Designing a minibinder against a helical site on lumazine synthase

A protein surface that mixes aromatic rings with charged groups poses a problem of chemical matching. The rings favor nonpolar partners that shield them from water, whereas the charges are costly to bury unless a hydrogen bond or an opposite charge compensates. The site considered here, on bacterial 6,7-dimethyl-8-ribityllumazine synthase, presents both: phenylalanines lie among histidines, glutamates and a lysine, along a helix and the loop before it.

The target sequence is: MTSTDTTSSKQTVAFIQACWHRDIVDRCKESFQKEMSSRSDINVECFEVAGAFEIPLHAKLLAQTGKYAAIVGAGLVTNSGIYRHEYVAQAVVSGLMQVQLETTTPVFSVVLTPHNFHNSEEHISFFREHFVVKGAEAASACISTLASLAKLKA

The starting design, an 83-residue minibinder, is: SGAVAALLAEIRAAARDEGLVLSEEEVRATFRRFGRRAMEALRELRESGEATVQQLDQLEDQIYSLMVEFEDAGLERYRRANQ

Computed backbone of the complex, before any changes:
């Protein structure tokens, strides 16, 4: 009987997503949750933030709680504004890498930055399917990394 | 993969064929068809175990970039043909 094991019986992973393009990014979340539940006993807690720029700060604050064994940030960055979207996405991904190194918490990024994204059904459908694959890949990377880190810390 | 390489070549050829004038509906339908074929070809390549995740990501980016090139060029050719 191990239900009373105070050394921790389950790990929890945070999944943070930007609220833009929910129809697409939710597919990543759902795929990630499905893969994590089928291949591990790791709990997944989901968070939604206003936009991609909010992901790194949220990730840092969650990592600092000590509650999460890993963090996944997901979003689709498209841009028609003053700044080119690849610069915005680069800042977000670099920020997530910095969070990982500063907090020694694994951080996985599914923040995609398609060039010339069109908000039409044809483009949305393509990325909807693509994000299913990305969610499963992130779960695999997360599980593998956590196993590897457990060995390192043993 | 042969299927992914063949698809890339087909999309590239369609994007750059100045004689290929499609209606807007035909461009959209062709874009969807390329997308379906891309997902199938990439799934087969992934299941084969012959490509890394990084290689699959790069191929996905290349396919999408060419699909956008096809769409943009096709709509431009249609607009020119109807002026």
């Amino acid at each position: 009987m191990t239900s009373t094991d105070t050394t921790s019986s389950k790990q929890t992973v945070a999944f943070i997503q930007a609220c833009w393009h929910r129809d697409i990014v939710d597919r990543c979340k759902e795929s990630f949750q499905k893969e994590m539940s089928s291949r591990s006993d790791i709990n997944v807690e989901c968070f939604e933030v206003a936009g991609a720029f909010e992901i790194p700060l949220h990730a840092k604050l969650l990592a600092q709680t000590g509650k999460y064994a890993a963090i996944v940030g997901a979003g689709l960055v498209t841009n028609s504004g003053i700044y080119r979207h690849e610069y915005v996405a680069q800042a977000v991904v670099s920020g997530l890498m910095q969070v990982q190194l500063e907090t020694t918490t694994p951080v996985f990024s599914v923040v995609l930055t398609p060039h010339n994204f069109h908000n039409s059904e044809e483009h949305i459908s393509f990325f909807r399917e693509h994000f299913v694959v990305k969610g499963a890949e992130a779960a695999s990377a997360c599980i593998s990394t956590l196993a590897s880190l457990a060995k390192l810390k043993a | 993969s042969g299927a992914v390489a063949a698809l890339l070549a087909e999309i590239r050829a369609a994007a750059r064929d100045e004689g290929l004038v499609l209606s807007e509906e035909e461009v959209r339908a062709t874009f969807r068809r390329f997308g379906r074929r891309a997902m199938e070809a990439l799934r087969e390549l992934r299941e084969s175990g012959e490509a890394t995740v990084q290689q699959l990501d790069q191929l996905e980016d290349q396919i999408y970039s060419l699909m956008v090139e096809f769409e943009d060029a096709g709509l431009e050719r249609y607009r020119r043909a109807n002026q």

All structures and binding outcomes described here are computational estimates, and none has been measured.

The binder initially meets the site with its second and third helices. On helix 2, Arg28, Phe31 and Arg32 gather around target Glu122, while Met39 lies against target Phe126 and Glu129. Helix 3 contributes Asp57, Glu60, Tyr64, Met67 and Glu71. Throughout, residues numbered above 100 belong to the target, and all others to the binder. Each mutant is made from, and compared with, the best design so far, called the template.

1. The combination of R28Y, V53K and E71T is predicted to be strongly deleterious. In the template, Arg28 rests against target Glu122, Val53 grazes Glu137, and Glu71 hydrogen-bonds to His118 and His123. The mutant cannot be placed reliably on the target, so its contacts are unknown, and the loss cannot be assigned to any one change.

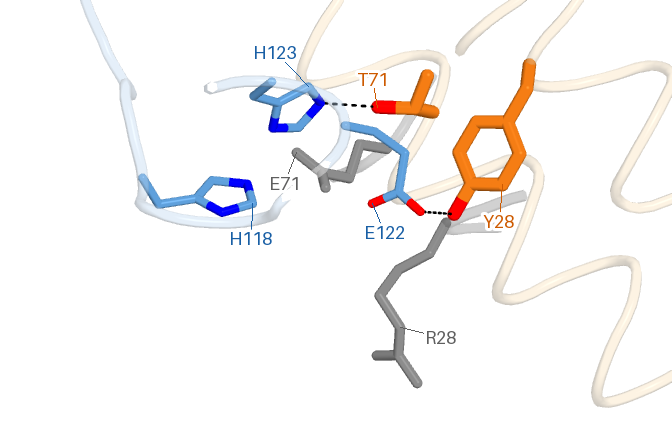
E71T and R28Y beside target His118, Glu122 and His123, with old side chains in gray, new ones in orange and target residues in blue. In every panel, a dashed line is a polar contact in that particular model; the text goes by what most predictions agree on, which may be fewer bonds.

2. F31W, on helix 2, is predicted to be neutral, and the template is retained. The larger indole lies against target Glu122 and His123 just as the phenyl ring does, so in this setting the extra ring finds no new partner.

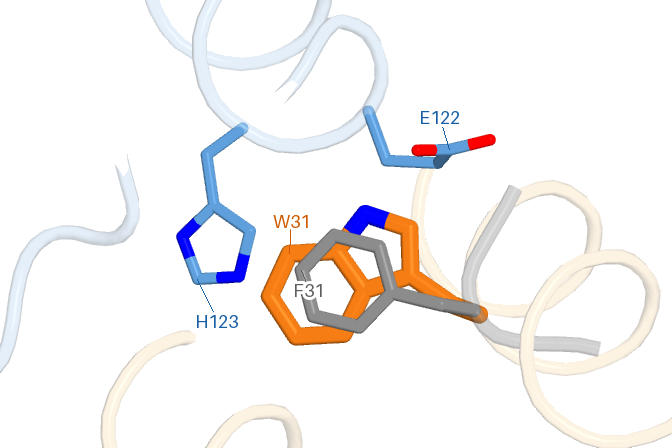
F31W with target Glu122 and His123.

3. M39F comes out level with the template in the prediction and is not kept. Methionine reaches both Phe126 and Glu129 of the target, whereas phenylalanine meets only Glu129, and binder Tyr64 loses its contact with Pro114. These losses carry no evident net cost.

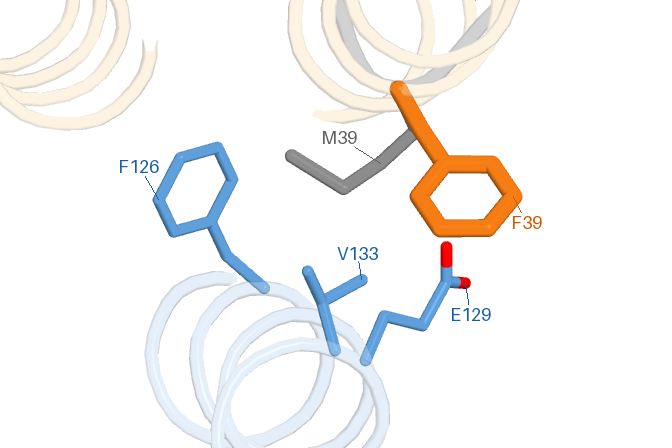
M39F near target Phe126, Glu129 and Val133.

4. With G35Q, the design comes out behind in the prediction. Gly35, on helix 2, only brushes target Phe126; glutamine lies against that ring and hydrogen-bonds to Glu129. However, binder Met39 loses Phe126 and Tyr64 loses Pro114, which suggests that here the new side chain makes its contacts at the expense of existing ones.

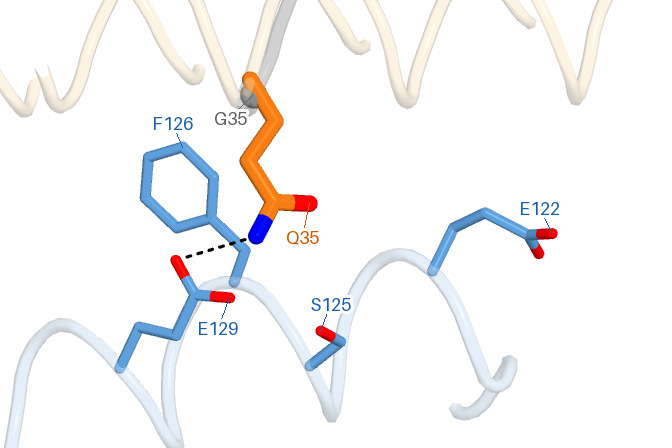
G35Q among target Glu122, Ser125, Phe126 and Glu129.

5. Together, G35Q, M39F and D61M are predicted to be beneficial, and this mutant becomes the template. Gln35 now hydrogen-bonds to the target backbone at Ser125 and Phe126 and to the side chains of Ser125 and Glu129. Phe39 spreads across Phe126, Glu129, His130 and Val133. On helix 3, Met61 lightly touches Phe126, Phe127 and His130, where aspartate has no stable partner. Neither G35Q nor M39F helps alone, so they may cooperate from adjacent helical turns, or the gain may depend on D61M; the comparison cannot separate these explanations.

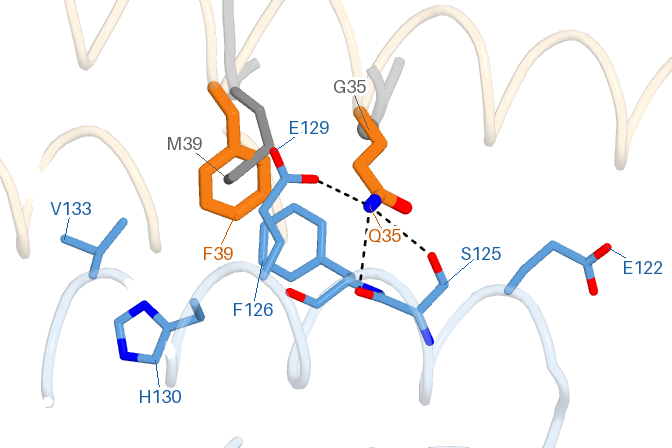
M39F and G35Q along the target helix, including Ser125, Phe126, Glu129, His130 and Val133.

6. D57E, on helix 3, falls far behind in the prediction. Both acids form a salt bridge with target Lys134, and glutamate even avoids the close approach to the like charge of Glu137. Yet binder Gln35 loses its hydrogen bonds to the target backbone. The extra methylene may preserve the salt bridge only by shifting how the binder sits.

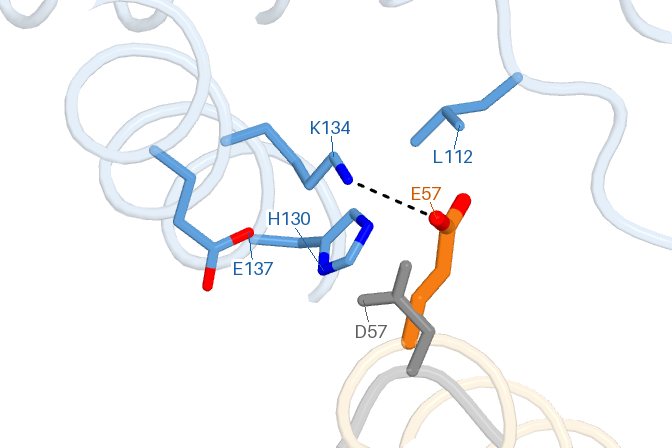
D57E with target Leu112, His130, Lys134 and Glu137.

7. The change Y64Q is predicted to be highly deleterious. Tyr64 hydrogen-bonds to target His123 and nestles against His123, Phe126 and Phe127; with glutamine, no dependable binding arrangement emerges. An amide can still form hydrogen bonds, so the broad aromatic surface is probably what is missed.

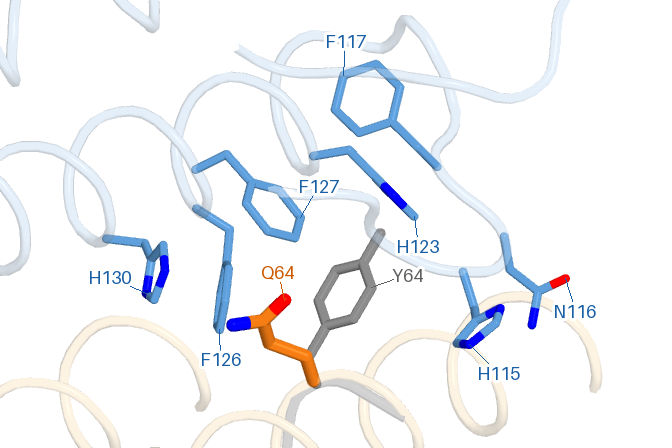
Y64Q laid onto the template's pose, with target residues including Phe117, His123, Phe126 and Phe127.

8. For F31Y, the prediction is strongly deleterious. Phe31 sits against target Glu122 and His123, but the position of the tyrosine mutant on the target is uncertain. The added hydroxyl may be difficult to accommodate at the ring's tip, although there are no reliable contacts to confirm this.

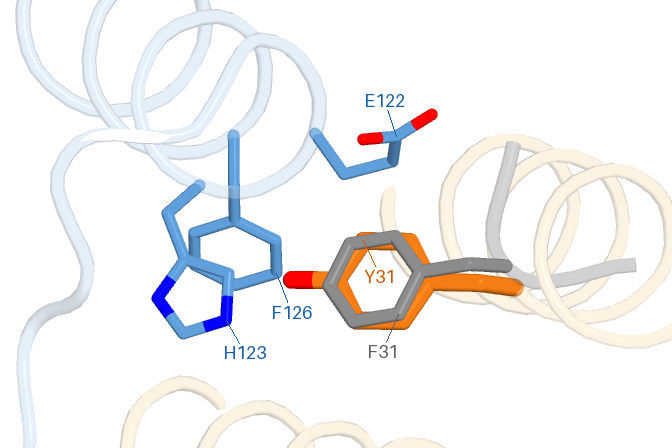
F31Y beside target Glu122, His123 and Phe126.

9. R28M comes out far behind the template in the prediction. Methionine lies against target Glu122 as arginine does, while elsewhere Gln35 loses its bond to the Ser125 backbone and Met61 gains contact with Phe127. These modest differences do not explain so large a decline.

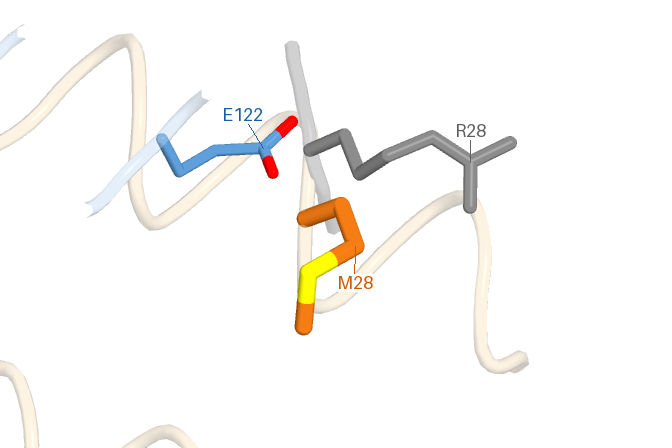
R28M next to target Glu122.

10. F31W, made now in the template carrying Gln35, Phe39 and Met61, comes out ahead in the prediction and is carried forward. Tryptophan keeps the contacts with target Glu122 and His123 and adds a hydrogen bond to the Glu122 backbone, although binder Arg46 loses a salt bridge with Glu137. The indole NH is a donor that phenylalanine lacks. Its bond is absent in mutant 2, suggesting that the surrounding residues decide whether it can reach its partner.

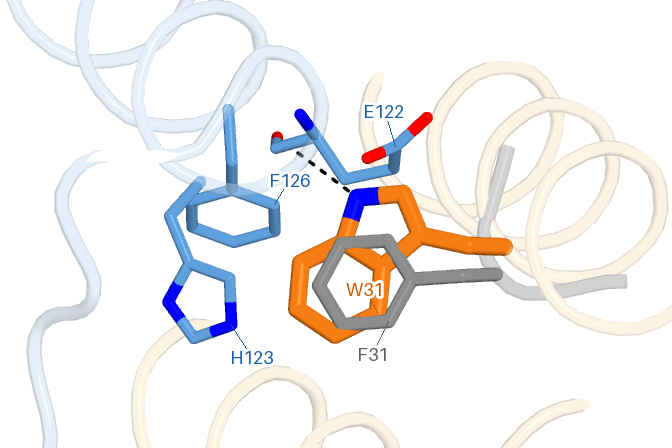
F31W with target Glu122, His123 and Phe126.

11. E60V, on helix 3, is predicted to be beneficial and joins the template. Valine gives up the glutamate's hydrogen bond to target His130 but remains against Phe126 and His130, and neighboring Met61 gains contact with Pro114. A plausible reading is that the hydrogen bond does not repay the cost of holding a carboxylate away from water beside these rings.

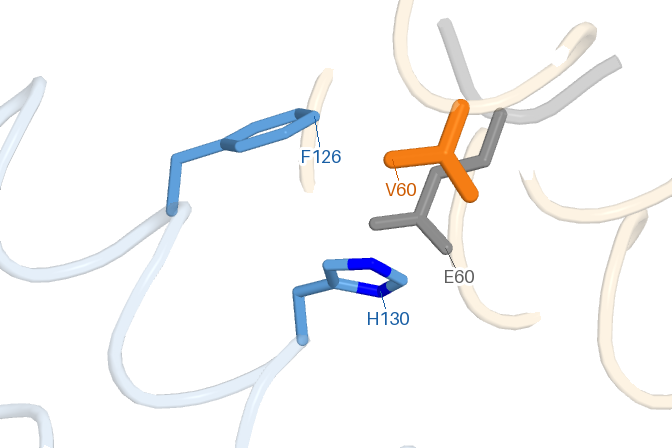
E60V facing target Phe126 and His130.

12. The prediction puts M67W far behind. Met67 rests on target Phe126, whereas tryptophan finds no lasting contact. Helix 2 also readjusts: Trp31 exchanges His123 for Phe126, and Arg28 gains a salt bridge with Glu122. The indole may be too bulky for position 67 and disturb the fit nearby.

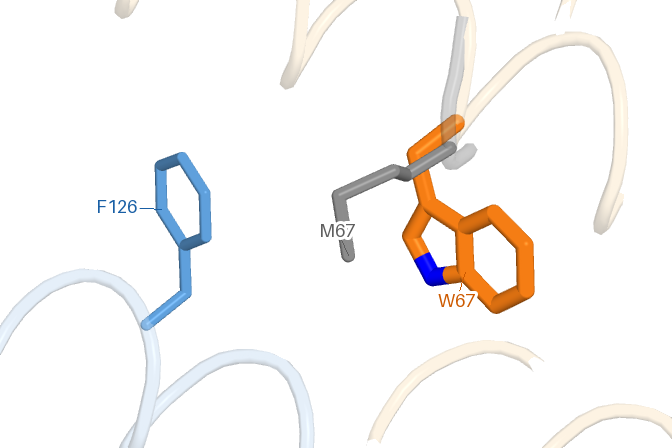
M67W near target Phe126.

13. R46D, on helix 2, is neutral in the prediction, so the template stands. Arginine only skims target Val133 and Glu137, and aspartate brings a negative charge close to Glu137. The tolerance of this charge reversal suggests a peripheral position where water screens the repulsion.

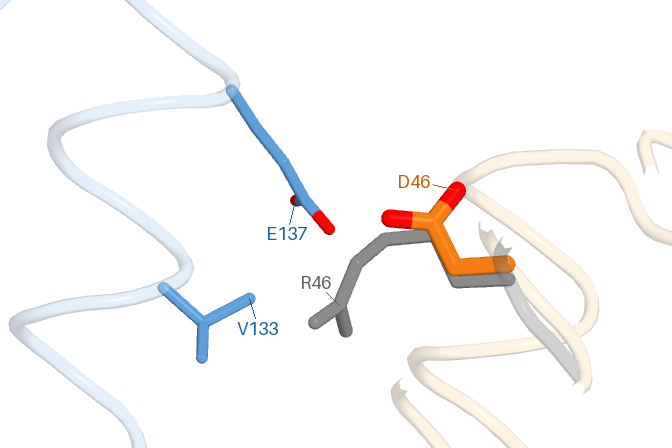
R46D with target Val133 and Glu137.

14. M67A is predicted to be neutral and is not adopted. Alanine loses the methionine's contact with target Phe126, but binder Ile63 now meets that ring and may compensate. Since neither alanine nor tryptophan keeps a stable contact here, the decline in mutant 12 more likely reflects added bulk than the absence of methionine.

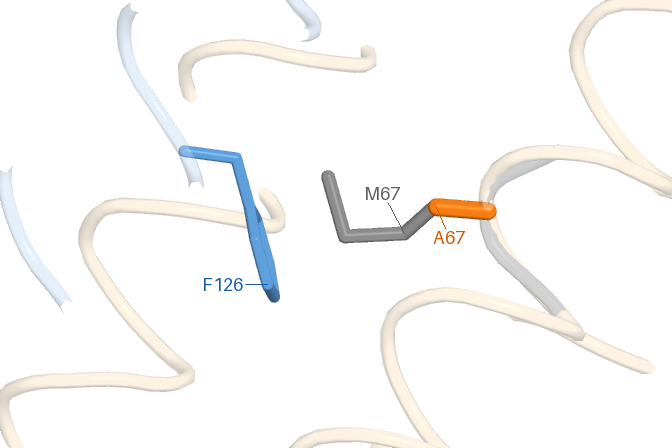
M67A beside target Phe126.

15. A mutant combining S23T, W31F and F39Q comes out far behind in the prediction. Loop position 23 has no persistent target contact with either residue. Phe31 cannot bond to the Glu122 backbone, and Gln39 trades the ring's packing against Phe126, Glu129 and His130 for a hydrogen bond to Glu129. Gln35 also loses its bond to the Phe126 backbone. The helix 2 changes are the likelier causes, but their shares are unresolved.

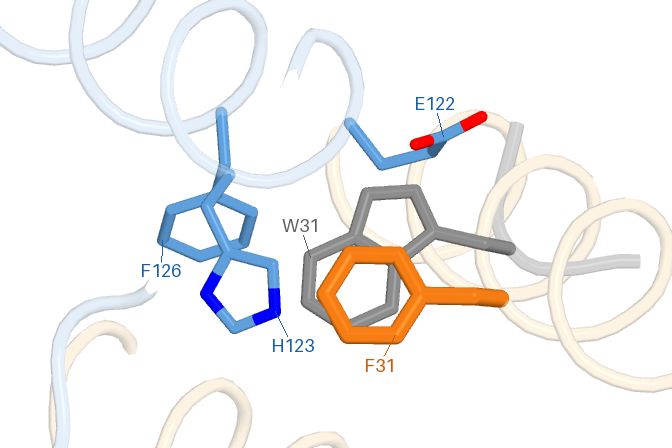
W31F with target Glu122, His123 and Phe126.

16. V60F makes no appreciable difference in the prediction, and valine stays. The ring retains target Phe126 and His130 and also reaches Phe127, but Met61 loses Phe127 and Gln35 loses its bond to the Phe126 backbone. Gains and losses appear to cancel at a position that accepts nonpolar side chains of quite different sizes.

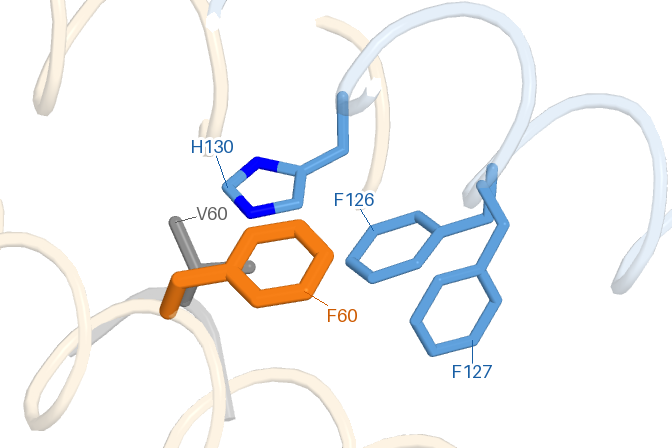
V60F among target Phe126, Phe127 and His130.

17. The predicted effect of R28I is neutral, leaving the template as it is. Isoleucine takes over the arginine's contact with target Glu122, and other contacts are undisturbed. A positive charge therefore seems dispensable here. The contrast with R28M could arise from side-chain shape or from the different template.

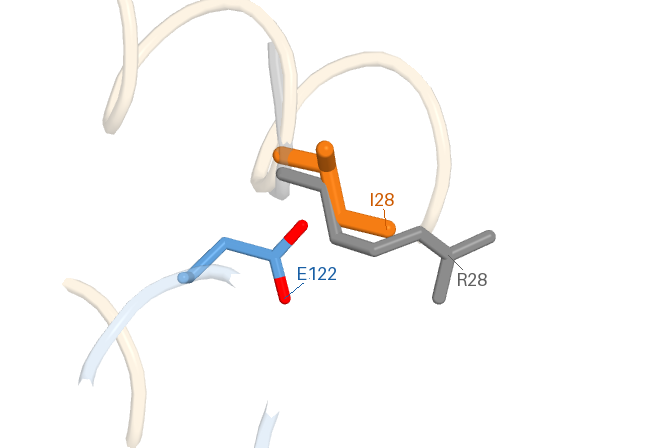
R28I next to target Glu122.

18. Q35A, F39Y and E71R are jointly predicted to be strongly deleterious. Alanine removes the glutamine's hydrogen bonds to target Ser125, Phe126 and Glu129. Tyr39 scarcely reaches Glu129 and no longer covers Phe126 or His130, while Arg71 replaces a hydrogen bond to His123 with glancing contacts at His118 and His123. Binder Tyr64 gains Phe117, but each changed position loses interactions, and any of them could contribute.

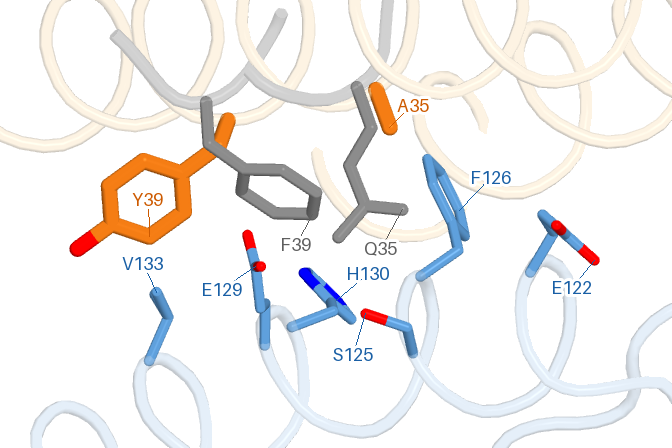
F39Y and Q35A with target residues including Ser125, Phe126, Glu129 and His130.

19. With R32L, V53L and E71D, the design comes out far behind in the prediction. In the template, Arg32 forms a salt bridge with target Glu122, Val53 lies against Glu137, and Glu71 hydrogen-bonds to His123. Leucine cannot form the salt bridge and aspartate has a shorter reach, but the mutant yields no trustworthy complex, so both explanations remain conjecture.

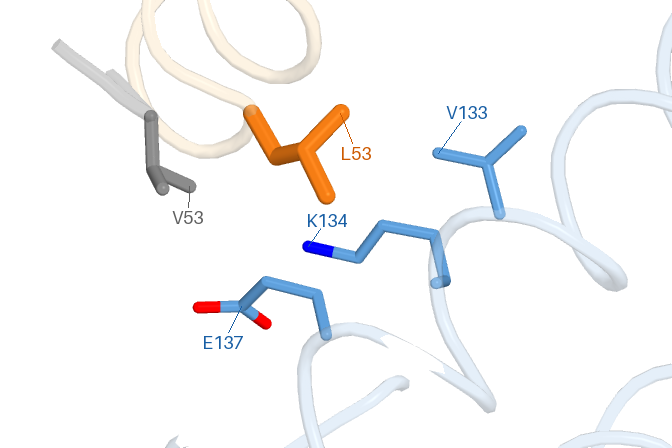
V53L near target Val133, Lys134 and Glu137.

The best design overall is mutant 11, which carries F31W, G35Q, M39F, E60V and D61M. It comes out far ahead of the starting design in the prediction, and its interface is modelled with confidence.

Its sequence is: SGAVAALLAEIRAAARDEGLVLSEEEVRATWRRFQRRAFEALRELRESGEATVQQLDQLVMQIYSLMVEFEDAGLERYRRANQ

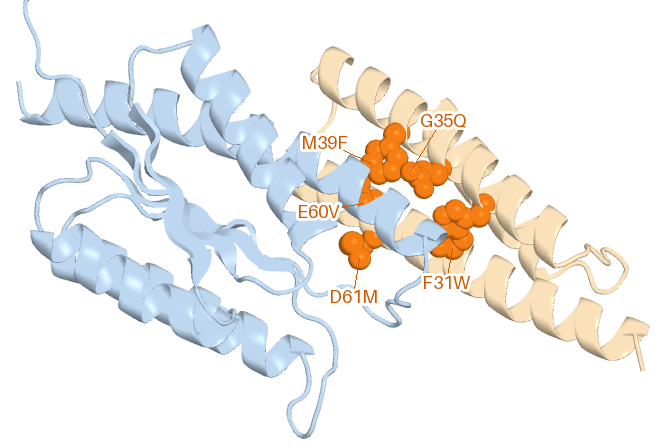
The final complex, with the target in pale blue, the binder in pale orange and side chains that differ from the start as orange spheres.

The predictions favor a binder that covers target Phe126, Phe127 and His130 with aromatic and nonpolar side chains. Tyr64 appears central, accompanied by Phe39, Met61 and a nonpolar residue at position 60, where valine improves on glutamate and phenylalanine does about as well as valine. Beside this patch, they favor hydrogen-bond donors that reach the target backbone, namely Trp31 and Gln35. These preferences depend on context: Gln35, Phe39 and Met61 are supported as a set, and Trp31 helps only once that set is present.

Around the core, the favored design keeps Arg32 paired with target Glu122, the short acid Asp57 with Lys134, and Glu71 with His123, although the separate importance of positions 32 and 71 is untested. There is latitude for isoleucine at 28, aspartate at 46 and alanine at 67. The predictions argue against glutamine at 64, tryptophan at 67 and methionine at 28, and also against two changes that look conservative on paper: tyrosine for phenylalanine at 31 and glutamate for aspartate at 57.